# Changes to a minibinder against the RNA chaperone Hfq

The target is Hfq, a bacterial RNA chaperone that helps small regulatory RNAs pair with messenger RNAs. The site is the exposed edge of one of its β-strands, together with neighboring hydrophobic side chains, loops and a short helix.

Target sequence: MSTPADRQSASNLQDVFLNGARRERLRVTVRLMDGTEVCGRIKSFDRYALLVEHDESDVLLFKHAVATIRPRASAGPDPAAGG

Starting minibinder, 94 residues: SMFFHKVEGVLKEPLRRRPRVGLEVRREGGVKYVKAKTMPGPEAVQVNIVIKKSGEVEVEIRPLGGEAVSEAERRRMVRYIREHMQEVVDEMRQ

Here is the predicted structure of the unmutated complex.
Amino acid sequence: MSTPADRQSASNLQDVFLNGARRERLRVTVRLMDGTEVCGRIKSFDRYALLVEHDESDVLLFKHAVATIRPRASAGPDPAAGG
Amino acid sequence: SMFFHKVEGVLKEPLRRRPRVGLEVRREGGVKYVKAKTMPGPEAVQVNIVIKKSGEVEVEIRPLGGEAVSEAERRRMVRYIREHMQEVVDEMRQ
């Protein structure tokens, strides 16, 4: 179903998001494929990895281990916020 | 950063068959604490590296998964990582 172009498009969107988040110094939550999460600010990134400031630590995360990245305040519209 | 790159270079060979999650570096009181964790699995490990103010390197490897990592393999990995990290640290101190 997916084509190589679709995967490249998703990667490009992820890079656009990372650039914006780094530029704006947003806090992000990185969900990893092992089920854990790292919350912090993106300090830098390249093709293979991102560097996140987490508490008193710098954490290098390999992109292949990243499941999702979301901004701290990126709660989308929710039709049932109360219920 | 140069330090993260150097550490990655040391871990590449001993962990070549274990996909990695990432690398955490914490600095406290002139000491660097490095933690590297692999993806879950029977061979999963956590590598802890301590670089003391003196420049002495200590390495510990903790199995995180089942029983797949032998003591001999663990010791070989510890020796390799300690030796190569010591070289990195010695070069940085010159």

The binder's first strand pairs with that edge, with backbone hydrogen bonds from binder V21, L23 and V25 to target F62, L60 and D58, respectively. Its first helix covers target L51, L60 and F62, and its second strand meets the target loop carrying M33 and D34.

All structures and binding effects here are computed, and none has been measured. Each design is made from, and compared with, the best one so far, called the parent. Changes always refer to binder residues.

## Design 1: V21->F

V21, in the first strand, rests against target L32 and A65 while its backbone bonds to F62. With phenylalanine here, the design is predicted to bind far more weakly. It has no reliable placement on Hfq, so its contacts cannot be read, but the ring is probably too large for the space valine fills. The parent stays.

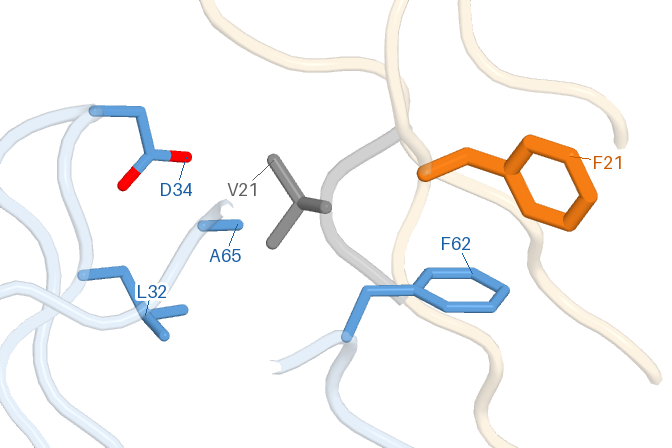
V21->F laid onto the parent's pose, with the old side chain gray, the new one orange, and target L32, D34, F62 and A65 blue. Dashes in these pictures mark polar contacts in a single prediction; the discussion ignores those that don't recur across predictions.

## Design 2: Q46->E

Q46 lies in the third strand and makes no lasting contact with Hfq. The change is predicted to be neutral and is not kept. Glutamate also stays clear of the target, which likely explains why the added charge matters little.

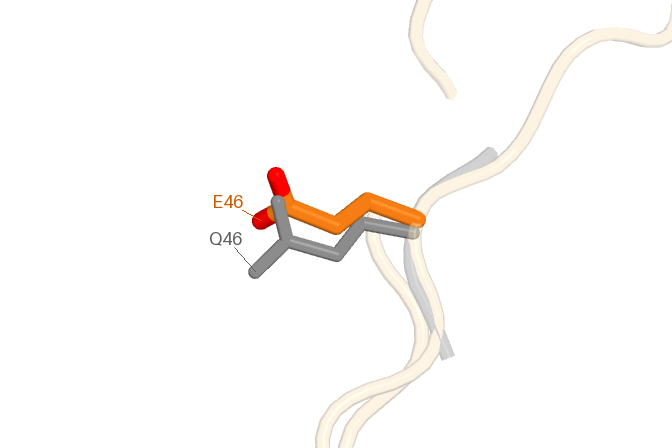
Q46->E, with no target residue near enough to draw.

## Design 3: E24->R

E24, in the first strand, hydrogen bonds to target S57 and lies against S57 and V59. Predicted affinity falls with arginine, so E24 stays. Arginine still touches both residues, and binder L23 gains contact with target L60, but the hydrogen bond is gone. That loss may account for the drop.

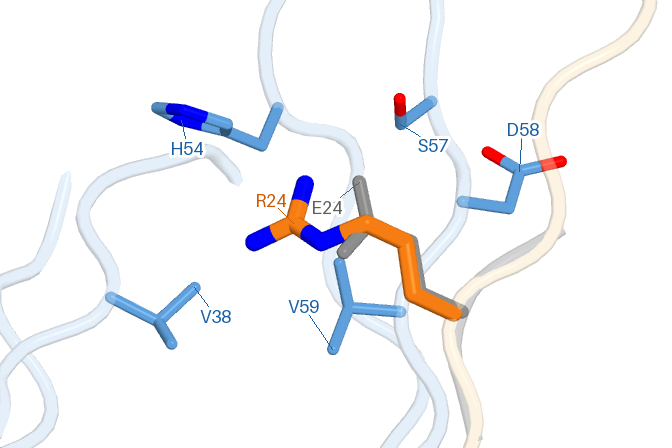
E24->R beside target S57, D58 and V59.

## Design 4: K37->I

K37 reaches from the second strand to form a salt bridge with target D34. Computed binding goes down sharply, and the change is dropped. No dependable arrangement of the complex emerges. A short, branched hydrocarbon is plausibly a poor replacement for a flexible, charged side chain beside this acidic loop residue.

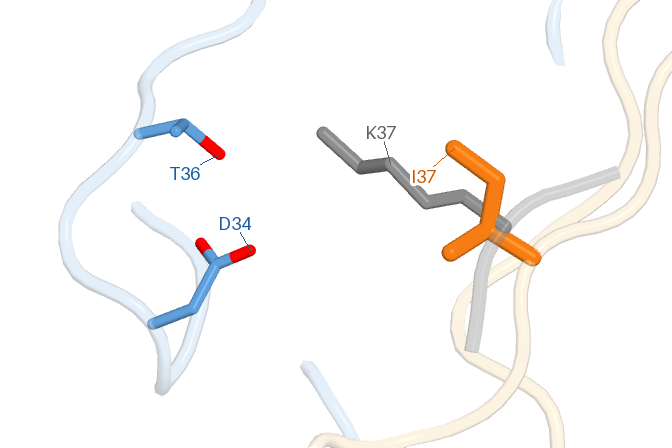
K37->I near target D34 and T36.

## Design 5: F4->L, E8->D and R27->A

In the first helix, F4 contacts target L51, D58 and L60, and E8 contacts target F62. R27, in the first strand, only grazes target E56 and D58. Together the changes leave predicted affinity about level, and none is kept.

L4 merely brushes the partners of F4, D8 touches target L60 and F62, and A27 has no lasting contact. Binder L23 gains contact with target L60. Small losses and gains may be cancelling.

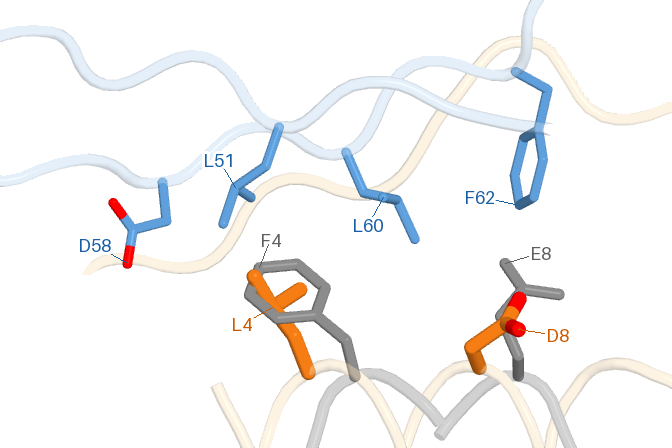
F4->L and E8->D with target L51, D58, L60 and F62.

## Design 6: G22->S

G22 sits within the pairing strand, in faint contact with target L60, L61 and F62. The serine design is predicted to bind more tightly and becomes the parent. Serine adds only a light touch on target V59, while binder L23 settles against target L60. Glycine is flexible and a poor strand former, so a residue with a side chain may steady the pairing.

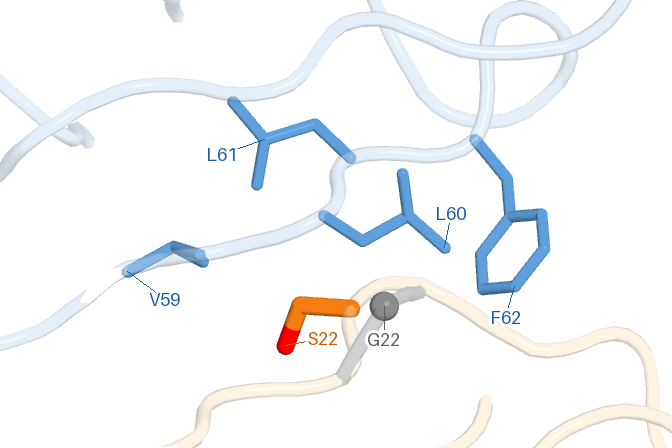
G22->S along target V59, L60, L61 and F62.

## Design 7: K37->Y

Tyrosine replaces the second-strand lysine that pairs with target D34. This is predicted to destabilize the complex greatly, and K37 stays. The binder cannot be placed with any certainty. Like isoleucine, tyrosine lacks both the charge and the flexibility of lysine, and either could matter here.

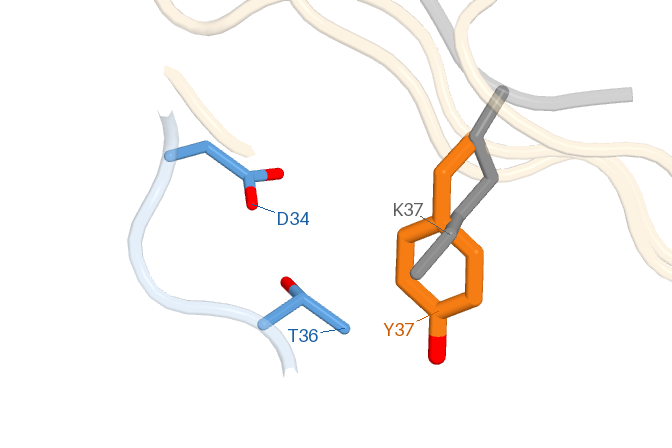
K37->Y near target D34 and T36.

## Design 8: L23->Y

L23, in the first strand, meets target L60 through both a backbone hydrogen bond and its side chain. Predicted affinity rises with tyrosine, making this the new parent. Y23 keeps those interactions and also reaches target F62, which binder E8 no longer touches. The ring probably covers the hydrophobic patch better than leucine does.

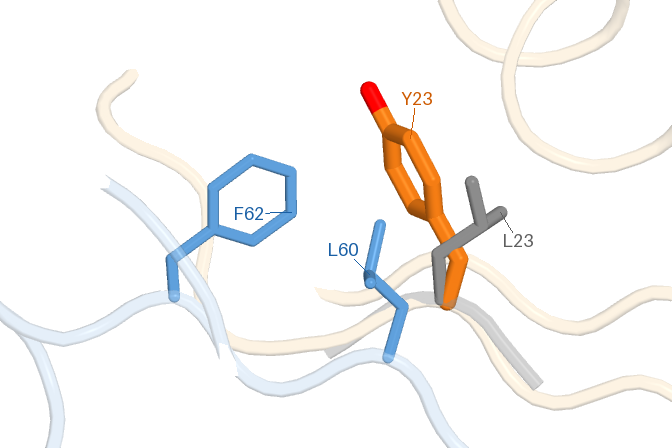
L23->Y with target L60 and F62.

## Design 9: V21->A

The side chain of V21 contacts target L32 and A65. Trimming it to alanine is predicted to be neutral, so the parent is unchanged. A21 loses both contacts but keeps its backbone bond to target F62, and binder M39 gains contact with target H64. The backbone bond seems to matter more here than side-chain burial, although M39 may compensate.

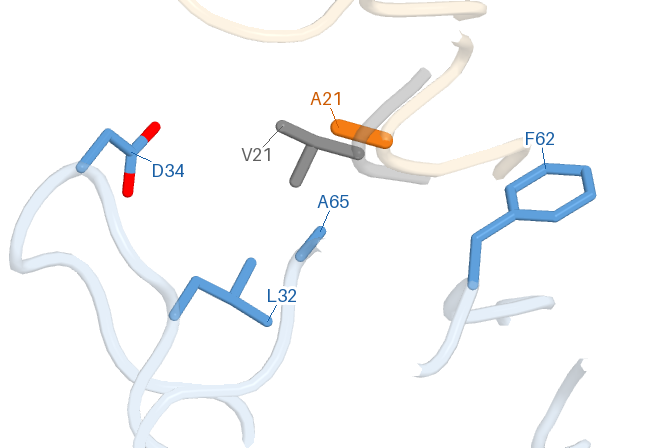
V21->A among target L32, D34, F62 and A65.

## Design 10: R20->L, V21->A and Y23->I

R20, in the loop before the first strand, leans on target F62 and makes a backbone hydrogen bond to H64. V21 touches target L32 and A65, and Y23 covers target L60 and F62. The combination is predicted to stabilize the complex, and all three changes pass into the new parent.

The backbone bonds persist, and L20, I23 and binder E8 all contact target F62. A21 gives up valine's side-chain contacts, binder M39 gains target H64, and the salt bridge from binder K37 to target D34 is lost. A more aliphatic cover for F62 and isoleucine's preference for strands may help. V21->A alone is neutral, but the effects at positions 20 and 23 cannot be separated.

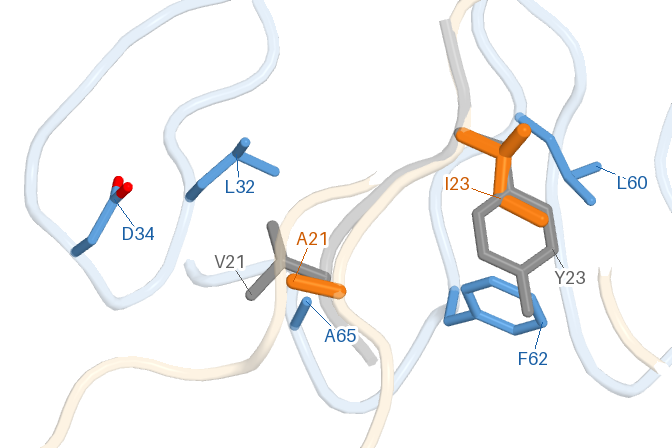
V21->A and Y23->I with target L32, D34, L60, F62 and A65.

## Design 11: S22->M

S22 only skims the target strand from V59 to F62. Computed binding holds steady with methionine, which is not adopted. M22 lies against target V59, and binder K37 regains its salt bridge to target D34. Neither contact appears to bring a net benefit.

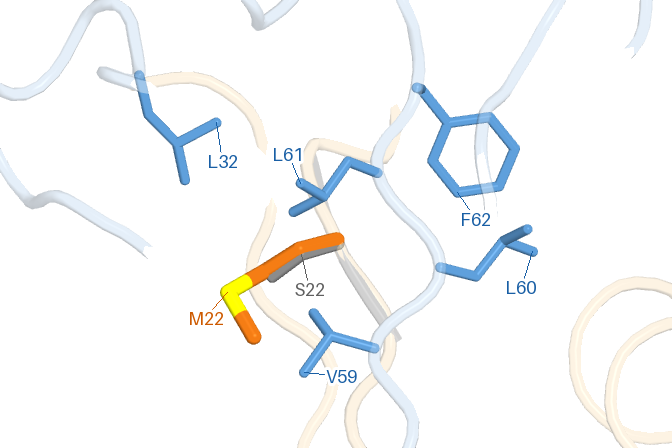
S22->M beside target L32 and V59 through F62.

## Design 12: S22->G, I23->L and R26->M

All three positions are in the first strand. S22 lightly touches target V59 through F62, I23 contacts target F62 and bonds to the L60 backbone, and R26 grazes target E56 and S57. The set is predicted to be strongly deleterious and is discarded.

L23 keeps the backbone bond but rests on target L60 instead of F62, while G22 and M26 make only faint contacts. A looser strand and less cover for F62 would fit designs 6 and 8, though no single change can be blamed.

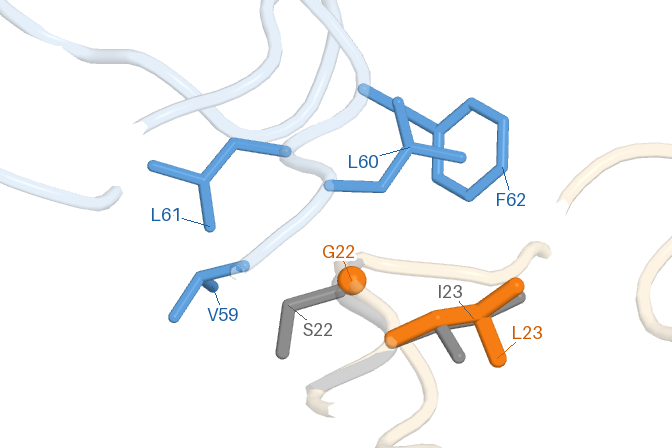
I23->L and S22->G along target V59 through F62.

## Design 13: F4->M, P19->S and A21->Y

Helix residue F4 contacts target L51, D58 and L60, loop residue P19 brushes target H64, and A21 bonds to the backbone of target F62. Predicted affinity falls steeply, and the parent stands.

M4 adds target V59, S19 still brushes H64, and Y21 touches target L32, D34 and A65 and hydrogen bonds to D34. Binder R27 gains a salt bridge with target D58. However, binder M39 and P40 lose their contacts with target M33 and D34. Tyrosine may be crowding that loop, but this design does not isolate it.

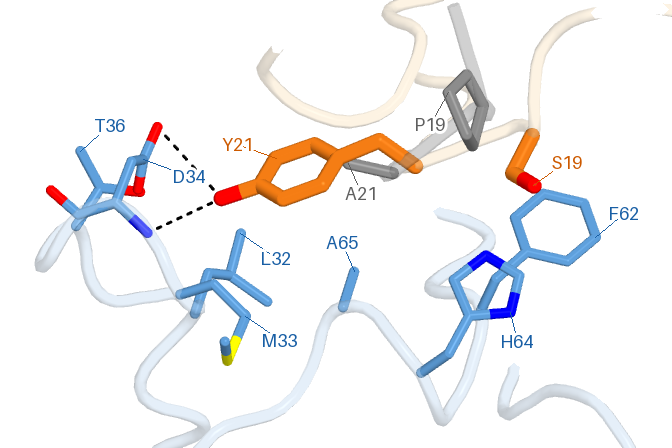
A21->Y and P19->S with target L32, M33, D34, H64 and A65.

## Design 14: S22->L

Leucine replaces the serine that skims target V59 through F62. The design is predicted to bind about as tightly as the parent, which keeps S22. L22 contacts target L61, and the salt bridge from binder K37 to target D34 returns. Serine, methionine and leucine fare alike, suggesting that the main requirement is to avoid glycine.

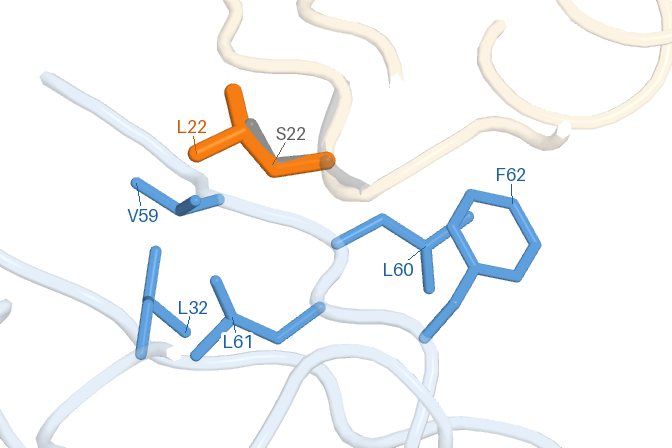
S22->L beside target L32 and V59 through F62.

## Design 15: P19->Q

P19, in the loop before the first strand, makes marginal contact with target H64. Glutamine has no clear effect on computed binding and is not carried forward. Its contact is just as slight, as might be expected at the rim of an interface.

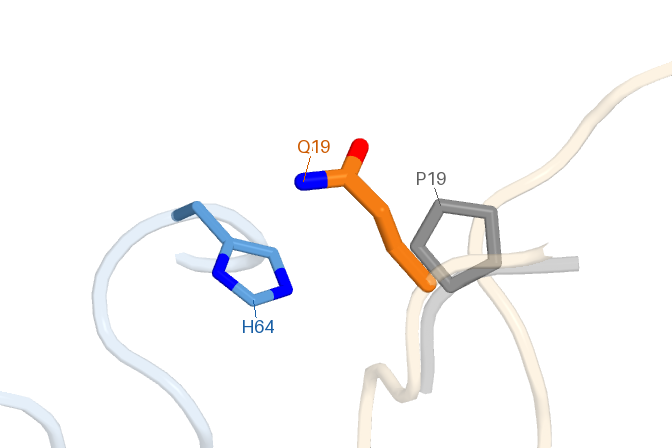
P19->Q next to target H64.

## Design 16: A21->Y

A21 engages Hfq through its backbone bond to target F62. Tyrosine alone is predicted to weaken binding severely, so alanine stays. Y21 keeps that bond, touches target L32, D34 and A65, and hydrogen bonds to D34. These added contacts do not explain the loss. Taken with phenylalanine in design 1, the result suggests that a ring fits here only with strain.

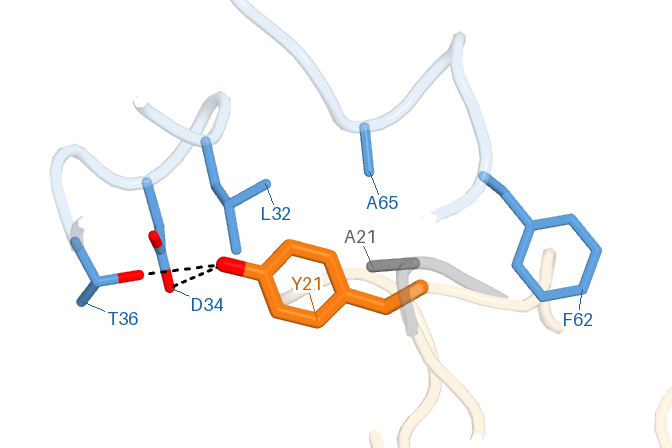
A21->Y among target L32, D34, F62 and A65.

## Design 17: F4->M

F4 extends from the first helix onto target L51, D58 and L60. Methionine is predicted to be neutral, and F4 is retained. M4 holds D58 and L60 but loses L51, while binder R27 gains a backbone hydrogen bond with target E56. A flexible hydrophobic side chain can apparently stand in for the ring.

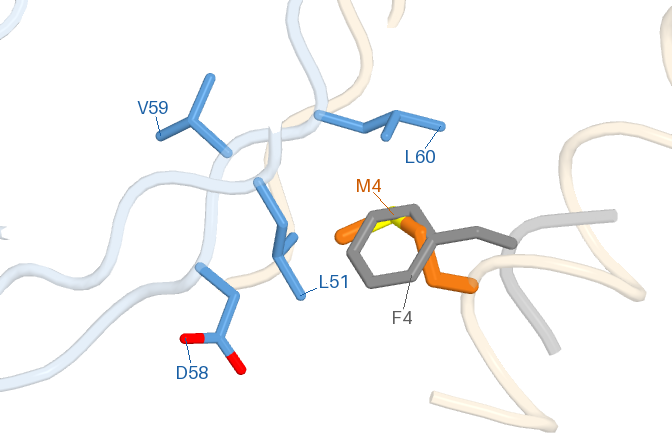
F4->M with target L51, D58, V59 and L60.

## Design 18: E24->R

In this parent, E24 still hydrogen bonds to target S57 and touches S57 and V59. Predicted affinity is essentially unchanged with arginine, and E24 stays. Here arginine preserves the hydrogen bond as well as both contacts. This may be why it is tolerated, whereas in design 3 the bond is lost and computed binding goes down.

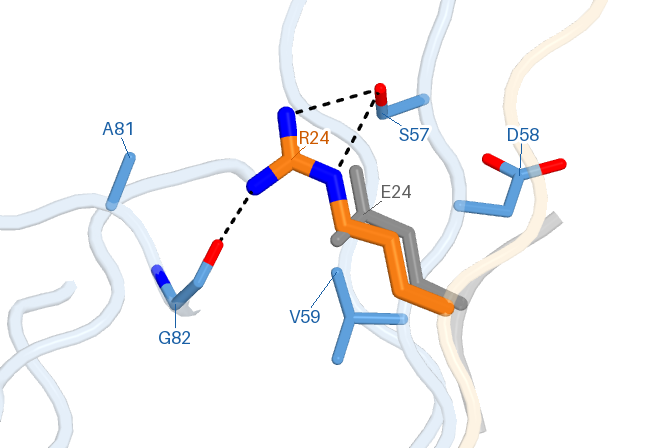
E24->R beside target S57, D58 and V59.

## The combination of R20->L, V21->A, G22->S and L23->I

Design 10 is the best overall. It is predicted to bind far more tightly than the start, and its interface is modelled with confidence.

Its sequence: SMFFHKVEGVLKEPLRRRPLASIEVRREGGVKYVKAKTMPGPEAVQVNIVIKKSGEVEVEIRPLGGEAVSEAERRRMVRYIREHMQEVVDEMRQ

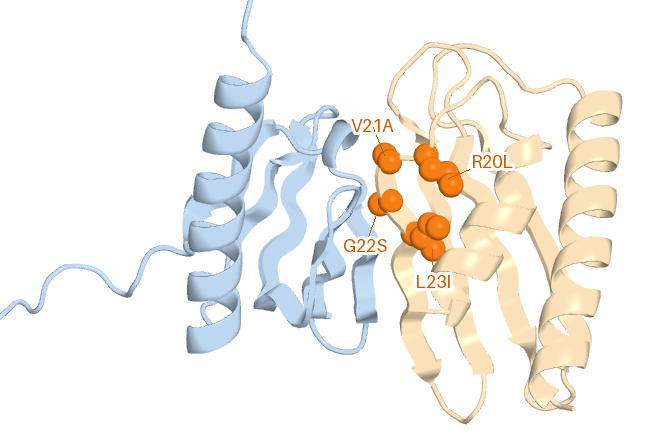
The whole complex, with Hfq pale blue, the binder pale orange and side chains that differ from the start as orange spheres.

## What Hfq wants from a binder

The predictions favor a steady binder strand whose backbone at positions 21, 23 and 25 pairs with target F62, L60 and D58. Position 21 is best kept small, as alanine or valine. Position 22 accepts serine, methionine or leucine, and position 24 suits a side chain that can hydrogen bond to target S57.

They also favor hydrophobic cover around that strand. Tyrosine or isoleucine at 23 reaches target F62, which binder L20 and E8 also touch in the best design. Phenylalanine or methionine at 4 covers target L60, while binder M39 and P40 rest against the target's M33 and D34 loop. Lysine is preferred at 37, even though its salt bridge is absent from the best design.

The changes to avoid are an aromatic ring at 21, glycine at 22, and isoleucine or tyrosine at 37. Extra contacts alone do not ensure tighter predicted binding.